The target was a monooxygenase from Actinomycetes.

Target sequence: MAEIPIPSREFRRVLGGFASGVTVITAMVDGVPVGMTCQSFFSLSLDPPLVAFSPSRRSASYPLIRQSGSFCVNILEASQQALCEQFSRTGTDKWKGVSWTTGVTGSPLLEGALASIDCRLDQELETGDHYLTIGRVVELDAVEGREPLLFFNGGYERLCSTAA

Starting antibody Fv: VH: QVQLVQSGAEVKKPGSSVKVSCKASGYTFTNDFIHWVRQAPGQGLEWMGIINPFNGNIYYNQRFKGRVTITADESTSTAYMELSSLRSEDTAVYYCARNNVDEGITDYWGQGTLVTVSS VL: DIVMTQTPLSLSVTPGQPASISCRSSQSLPGNHAIKRLHWYLQKPGQSPQLLIYKASNRASGVPDRFSGSGSGTDFTLKISRVEAEDVGVYYCMQFVANQTTFGQGTKLEIK

This is the structural model for those sequences.
């Protein structure tokens, strides 16, 4: 029996069942901030401290992040859906109305985020139609009491309250 | 052992330029940033700018915009600061300092370079 | 622009007595970034500045335990529990952000 390709819609449907946070990956290029929304983020190693994200090889933003040699992973807070959508658009001014400061690598840290993970770009692998980009963490911080923006089945969600 | 060794003292006339060098050793030059800071006689420290030698990103203090040029040469592990249109108020000791990116601190300073501007 | 304001600008202290130097930033930073970006330097007469306290409260290598730092938000303090003759010099606070770096005006410490 000939092997049948997995349809893209079926792939996305099944994988959408894996709930995740949402990140915005930010960097600085020639004094200009760049950023992209990324769901494909995960912790990789404790020692050395490594994280990873998986940008599309077709991304217009990722080559600029690569060029910088460093980036920040901004884990979005529950009320930041609009910011997430703003950084996912193409052909727009993604930074209009965005408040930020800088981290130790010079990468933008987005105001209001749940957490920031400031990284050197450590390694990049070509993996199908995406890269696997590995960052070595040089500084991180999280704001106590903030809750994550979640993504599940193609939609945005929030944590439900847990009983005390 | 990390060292930042700066070029020697210079005497300049008003309106001329000066270029101070800062040779780094004891670490991978492109891993960390280099600050330039000056100190006029009897005065405090004044930040001039910073360079990332890996990608060439540079940030200047707006007070020096148009007069200061900061560069880095990876092949010689040397940072440079050039100040143009010199005035007597530019008489100062000029320092380079390493920003250790992994630690997030400015930990090593050069010995300083005295630049005297007089007619 | 961020302004770092030190008080006092000059201290004259009898050896063995405590000293305290304040540093105030004109701008707050979110989360723990203010603490992580605030450092103290000592410039002894005729020398380059040297790192004394980093990230508000951590002593640099070789710094005696009579030096301590504290603070959060916009207000930070350097304390010397017992001033010694070798502590003479100018103390600077510094706030480092990759595209903005600001020093306080300096506090000159002298021995009475």
């Amino acid at each position: 029996m000939a092997e049948i390709p997995i349809p893209s819609r079926e792939f996305r449907r099944v994988l959408g069942g894996f709930a995740s946070g949402v990140t915005v990956i930010t960097a600085m290029v020639d004094g200009v901030p760049v950023g992209m929304t990324c769901q494909s983020f995960f912790s990789l190693s404790l020692d050395p401290p490594l994280v990873a994200f998986s940008p599309s090889r077709r991304s217009a933003s990722y080559p600029l992040i690569r060029q910088s040699g460093s980036f920040c992973v901004n884990i979005l807070e529950a009320s930041q859906q609009a910011l997430c959508e703003q950084f996912s658009r193409t052909g727009t001014d993604k930074w209009k109305g965005v408040s930020w400061t800088t981290g130790v690598t010079g990468s933008p840290l987005l105001e209001g985020a749940l957490a920031s993970i400031d990284c050197r770009l450590d390694q990049e692998l070509e993996t199908g139609d995406h890269y696997l980009t590995i960052g070595r963490v040089v500084e991180l911080d999280a704001v106590e009491g903030r809750e994550p923006l979640l993504f599940f089945n193609g939609g945005y969600e929030r944590l439900c309250s847990t009983a005390a | 052992q990390v060292q930042l060794v700066q070029s020697g003292a210079e005497v300049k006339k008003p309106g001329s330029s000066v270029k101070v060098s800062c040779k780094a050793s004891g670490y991978t030059f492109t891993n960390d940033f280099i600050h330039w800071v000056r100190q006029a006689p009897g005065q405090g420290l004044e930040w001039m700018g910073i360079i990332n030698p890996f990608n060439g990103n540079i940030y200047y203090n707006q007070r020096f915009k148009g007069r200061v040029t900061i560069t880095a040469d990876e092949s010689t592990s040397t940072a440079y600061m050039e100040l143009s249109s010199l005035r007597s108020e530019d008489t100062a000791v000029y320092y380079c300092a390493r920003n250790n990116v992994d630690e997030g601190i400015t930990d090593y300073w050069g010995q300083g370079t005295l630049v005297t501007v007089s007619s | 622009d961020i302004v770092m304001t030190q008080t006092p600008l000059s201290l004259s202290v009898t050896p063995g007595q405590p000293a305290s130097i304040s540093c105030r930033s004109s701008q707050s930073l979110p989360g723990n970034h203010a603490i992580k970006r605030l450092h103290w330097y000592l410039q002894k007469p005729g020398q380059s500045p040297q790192l004394l306290i980093y990230k508000a409260s951590n002593r640099a290598s070789g710094v005696p335990d009579r030096f301590s730092g504290s603070g959060s938000g916009t207000d930070f303090t350097l304390k010397i529990s017992r001033v010694e003759a070798e502590d003479v010099g100018v103390y600077y606070c510094m706030q480092f952000v990759a595209n903005q770096t600001t020093f306080g005006q300096g506090t000159k410490l002298e021995i009475k």

All structures and binding effects described here were predicted by computation, and none was measured.

The first mutant combined p.Asp32Glu and p.Asp102Arg in the antibody's heavy chain (HC; LC is the light chain, each numbered sequentially). Both aspartates formed salt bridges with target Arg120, and HC Asp102 also paired with target Arg136. Predicted affinity fell relative to the parent, the best design so far. No reliable pose emerged, but an arginine facing two others would probably be repelled.

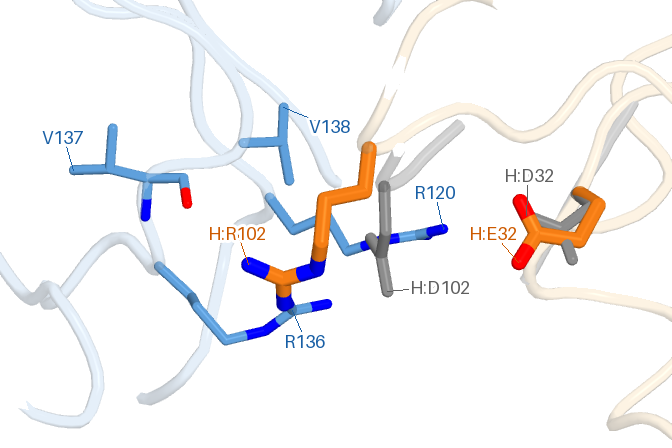
HC p.Asp32Glu and p.Asp102Arg overlaid on the parent's pose, with old side chains gray, new ones orange, and target Arg120, Arg136, Val137 and Val138 blue. Dashes in these pictures mark polar contacts in a single prediction; only those that persist from model to model count as bonds in the text.

LC p.Asn32Asp and p.Val97Ile replaced an asparagine that hydrogen-bonded to target Asp141 and a valine resting on target Thr102. The pair was computed to be unfavorable, and the binding geometry was uncertain. A carboxylate beside Asp141 was the likelier problem, although the changes were not separated.

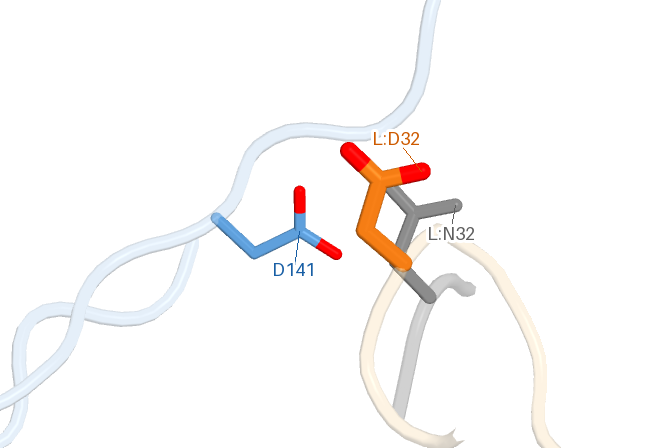
LC p.Asn32Asp with target Asp141.

HC p.Phe33Ser came with LC p.Val97Lys, at positions that lay against target Thr105 and Thr102, respectively. The modelled interface deteriorated. The antibody could not be placed with confidence, but both changes removed nonpolar surfaces that presumably suited the threonine methyl groups.

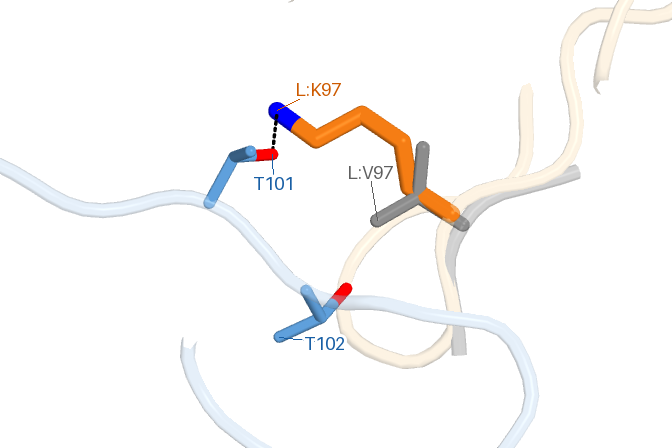
LC p.Val97Lys with target Thr101 and Thr102.

HC p.Asp102Tyr, on its own, exchanged the aspartate bridging target Arg120 and Arg136 for an aromatic residue. Predicted affinity was lower. There was no dependable structure to inspect, though the loss of charge pairing offered a simple explanation.

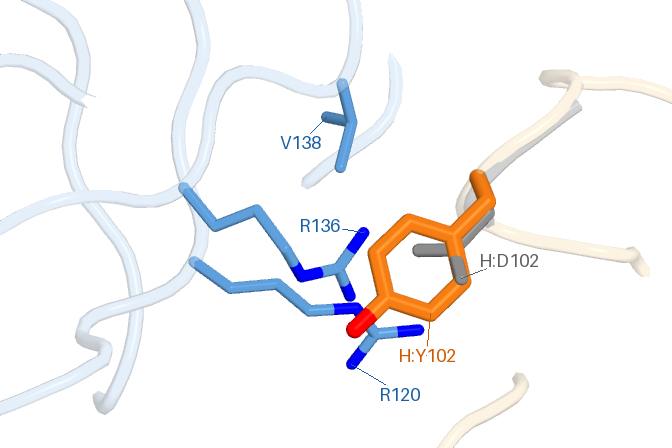
HC p.Asp102Tyr overlaid on the parent's pose, with target Arg120, Arg136 and Val138.

Next, HC p.Asn55Asp was paired with LC p.Gly31Thr. The asparagine hydrogen-bonded to the backbone of target Ser68, while the glycine grazed target Asp141. Together the changes were predicted to impair binding, and the pose was unresolved. Aspartate may have failed as a hydrogen-bond donor, or threonine may have strained its loop.

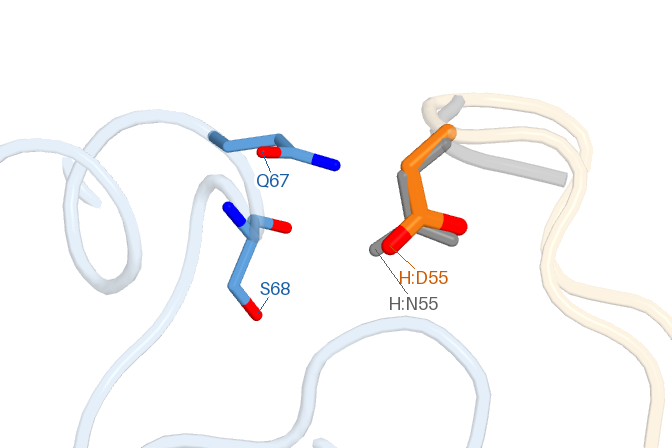
HC p.Asn55Asp overlaid on the parent's pose, with target Gln67 and Ser68.

LC p.Ala98Pro altered a CDR-L3 residue whose backbone hydrogen-bonded to target Thr102. Predicted affinity rose sharply, and this mutant became the parent. In place of that bond, proline packed against target Thr102 and Val104. LC Arg37 also reached Val104, and LC Asn99 gained a hydrogen bond to Thr102. The ring probably supplied nonpolar surface while holding the loop in a shape that suited its neighbors.

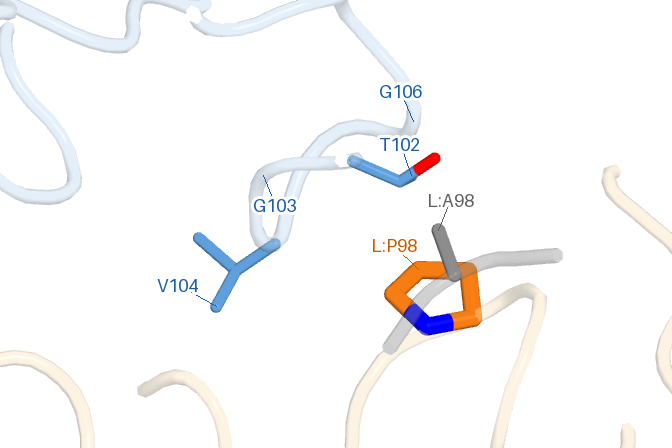
LC p.Ala98Pro with target Thr102, Gly103, Val104 and Gly106.

HC p.Asn31Asp added a negative charge where the backbone hydrogen-bonded to target Arg120. Predicted affinity was essentially unchanged, so the parent stayed. The backbone bond persisted, while LC Arg37 slipped off target Val104. No salt bridge formed, which may explain why the charge brought nothing.

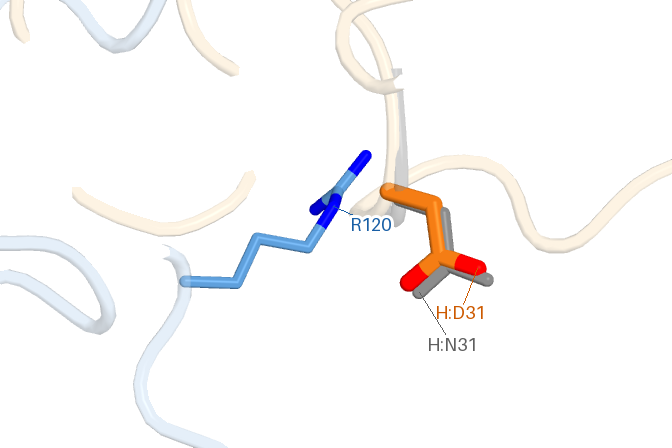
HC p.Asn31Asp with target Arg120.

HC p.Asn31Arg put the opposite charge at the same backbone contact. The modelled interface improved, and the change was carried forward. The new arginine lay against target Arg120 despite their like charges. Target Arg136 switched its salt bridge from HC Asp102 to HC Glu103, and LC His33 gained a hydrogen bond to target Glu139. Arginines can stack, and the packing and rearrangements plausibly outweighed the repulsion.

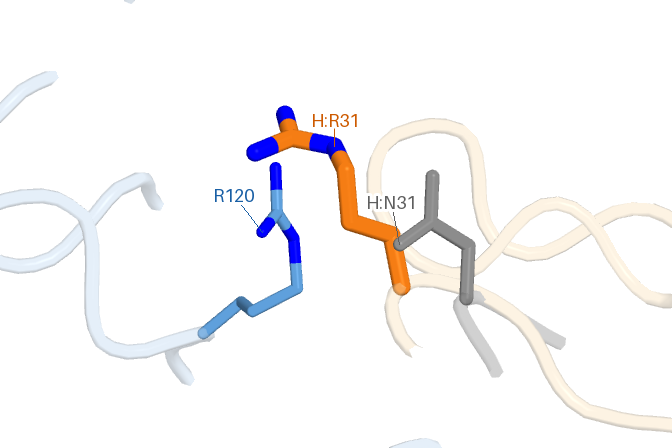
HC p.Asn31Arg with target Arg120.

HC p.Arg31Trp then replaced the arginine leaning on target Arg120. This was computed to be unfavorable. Tryptophan made only the backbone hydrogen bond, and the bridge between HC Glu103 and target Arg136 disappeared. A rigid indole apparently could not settle where the flexible arginine had.

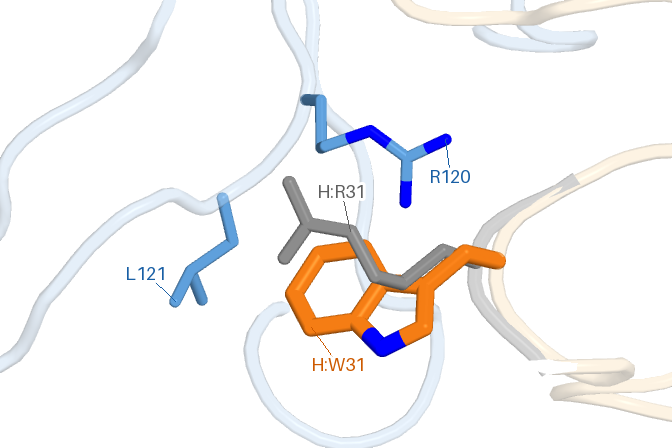
HC p.Arg31Trp with target Arg120 and Leu121.

In CDR-H3, HC p.Gly104Trp substituted a glycine that just brushed target Val138. Predicted affinity fell steeply. With no trustworthy pose, the cause was uncertain: there may have been no room for the ring, or the loop may have needed glycine's flexibility.

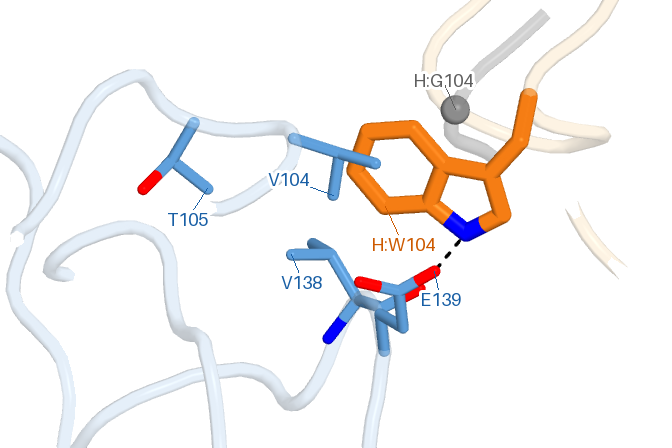
HC p.Gly104Trp with target Val104, Thr105, Val138 and Glu139.

LC p.His33Leu and p.Asn99Ser changed the residues hydrogen-bonding to target Glu139 and Thr102, respectively. The combination was predicted to improve binding and became the parent. Leucine packed against target Asp141, while serine kept the Thr102 contacts and added a backbone hydrogen bond. HC Asn57 and Tyr59 settled onto target Met28, although some contacts were lost, including the HC Glu103 salt bridge. The smaller serine may have allowed a closer fit, but neither change could be credited alone.

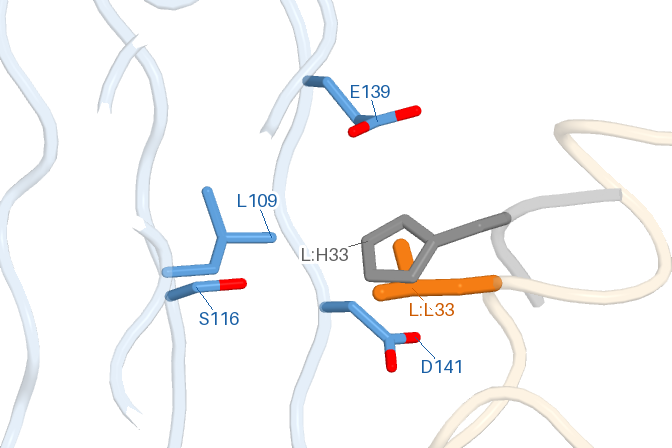
LC p.His33Leu with target Leu109, Ser116, Glu139 and Asp141.

HC p.Asp102Tyr recurred in this parent, where the aspartate paired only with target Arg120. The modelled interface deteriorated markedly. Tyrosine lay across target Arg120, Arg136 and Val138, but Arg120 lost both its salt bridge to HC Asp32 and its packing with HC Arg31. The ring seemed to disrupt the surrounding network as well as removing a charge.

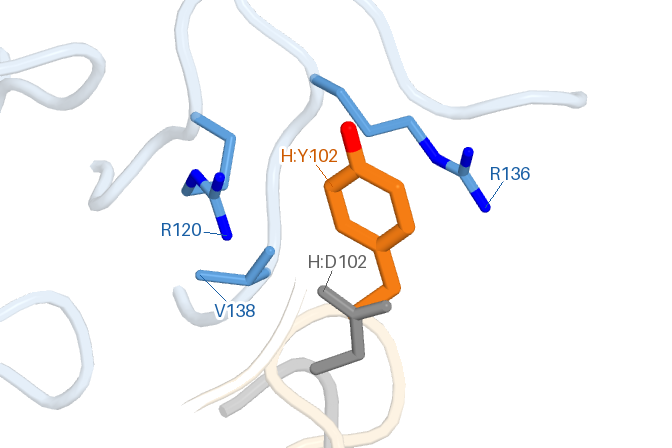
HC p.Asp102Tyr with target Arg120, Arg136 and Val138.

LC p.Phe96Leu shortened a side chain touching target Val104. Predicted affinity held about level, and the parent was retained. Leucine made no persistent contact, and LC Arg37 and Pro98 lost some of theirs. New packing of HC Phe54 on target Gly69 and LC Lys36 on target Glu139 may have compensated.

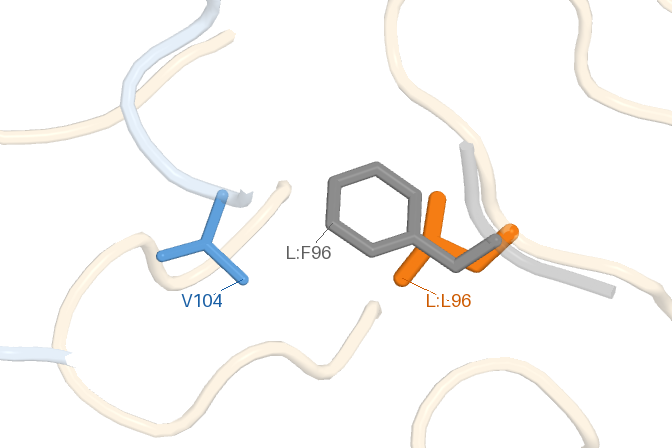
LC p.Phe96Leu with target Val104.

HC p.Phe54Leu and LC p.Asn32Pro replaced a ring resting on target Ser68 and a residue whose backbone hydrogen-bonded to target Asp141. Predicted affinity was much lower. Leucine scarcely reached Ser68, proline touched Asp141 without the bond, and LC Arg37 and Phe96 also lost contacts. Proline's lack of an amide hydrogen, the missing aromatic surface, or both could have been responsible.

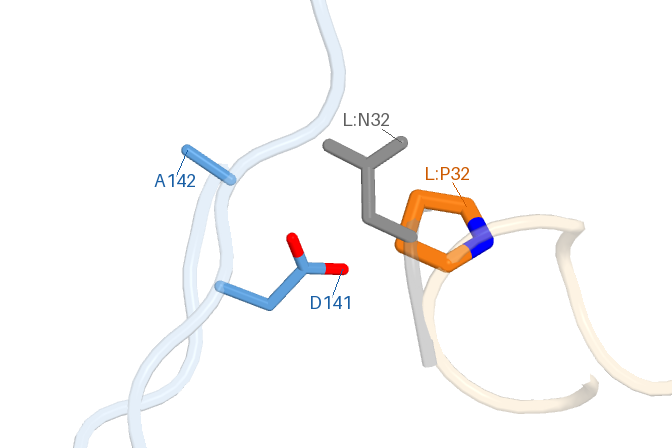
LC p.Asn32Pro with target Asp141 and Ala142.

Another mutant joined HC p.Phe33Trp, at the contact with target Thr105, to LC p.Leu33Val, at the contact with target Asp141. It was computed to be strongly unfavorable. Valine still touched Asp141, and tryptophan covered target Thr105 and Gly106 while hydrogen-bonding to the Val104 backbone. However, HC Tyr59 lost its hold on target Met28 and Gly106, and LC Pro98 also left Gly106. The larger ring may have displaced these neighbors, though the valine could have contributed.

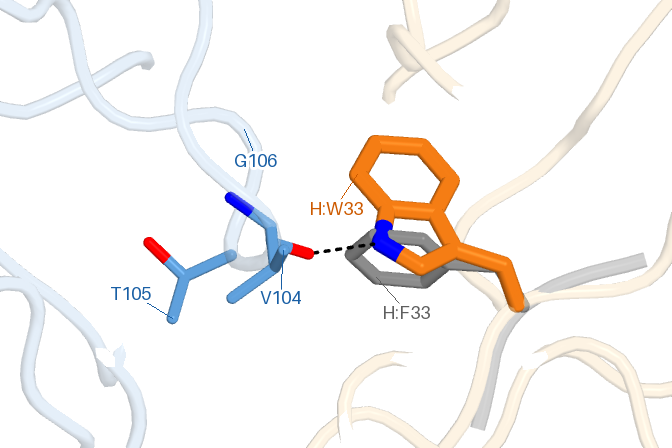
HC p.Phe33Trp with target Val104, Thr105 and Gly106.

LC p.Gly31Asn added a side chain where glycine skimmed target Asp141, Ala142 and Val143. The change was predicted to impair binding. The asparagine found no stable partner, and neighboring LC Asn32 traded its backbone hydrogen bond to Asp141 for side-chain contacts. Glycine probably permitted the loop shape that this bond required.

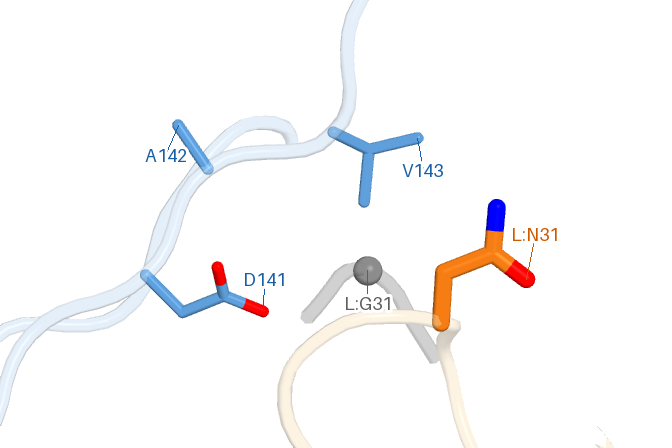
LC p.Gly31Asn with target Asp141, Ala142 and Val143.

The best design carried HC p.Asn31Arg with LC p.His33Leu, p.Ala98Pro and p.Asn99Ser. Its interface was modelled with confidence, and its predicted affinity was far higher than that of the starting antibody.

Final sequence: VH: QVQLVQSGAEVKKPGSSVKVSCKASGYTFTRDFIHWVRQAPGQGLEWMGIINPFNGNIYYNQRFKGRVTITADESTSTAYMELSSLRSEDTAVYYCARNNVDEGITDYWGQGTLVTVSS VL: DIVMTQTPLSLSVTPGQPASISCRSSQSLPGNLAIKRLHWYLQKPGQSPQLLIYKASNRASGVPDRFSGSGSGTDFTLKISRVEAEDVGVYYCMQFVPSQTTFGQGTKLEIK

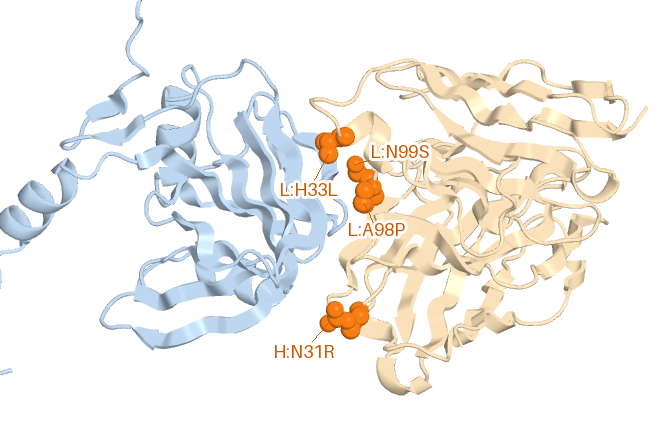
The final complex, with the target pale blue, the antibody pale orange and side chains differing from the start as orange spheres.

Overall, the predictions favored aspartates at HC 32 and 102 to pair with target Arg120, with HC Arg31 packed alongside. Along target Thr102 to Gly106, they favored LC Pro98, the clearest single gain, accompanied by a small hydrogen-bonding residue at LC 99 and the rings of HC Phe33 and Tyr59. Acidic target Glu139 and Asp141 were met by basic LC Arg37 and Lys36, the LC Asn32 backbone and LC Leu33, whose benefit was seen only together with LC Ser99. HC Phe54 supplied packing at target Ser68, while HC Asn55 and Asn57 hydrogen-bonded to the target backbone.

The predictions argued against replacing HC Asp102, putting tryptophan at HC 31, or enlarging HC Gly104 or LC Gly31. Less certainly, because the changes came in pairs, they disfavored aspartate or proline at LC 32 and either serine or tryptophan at HC 33.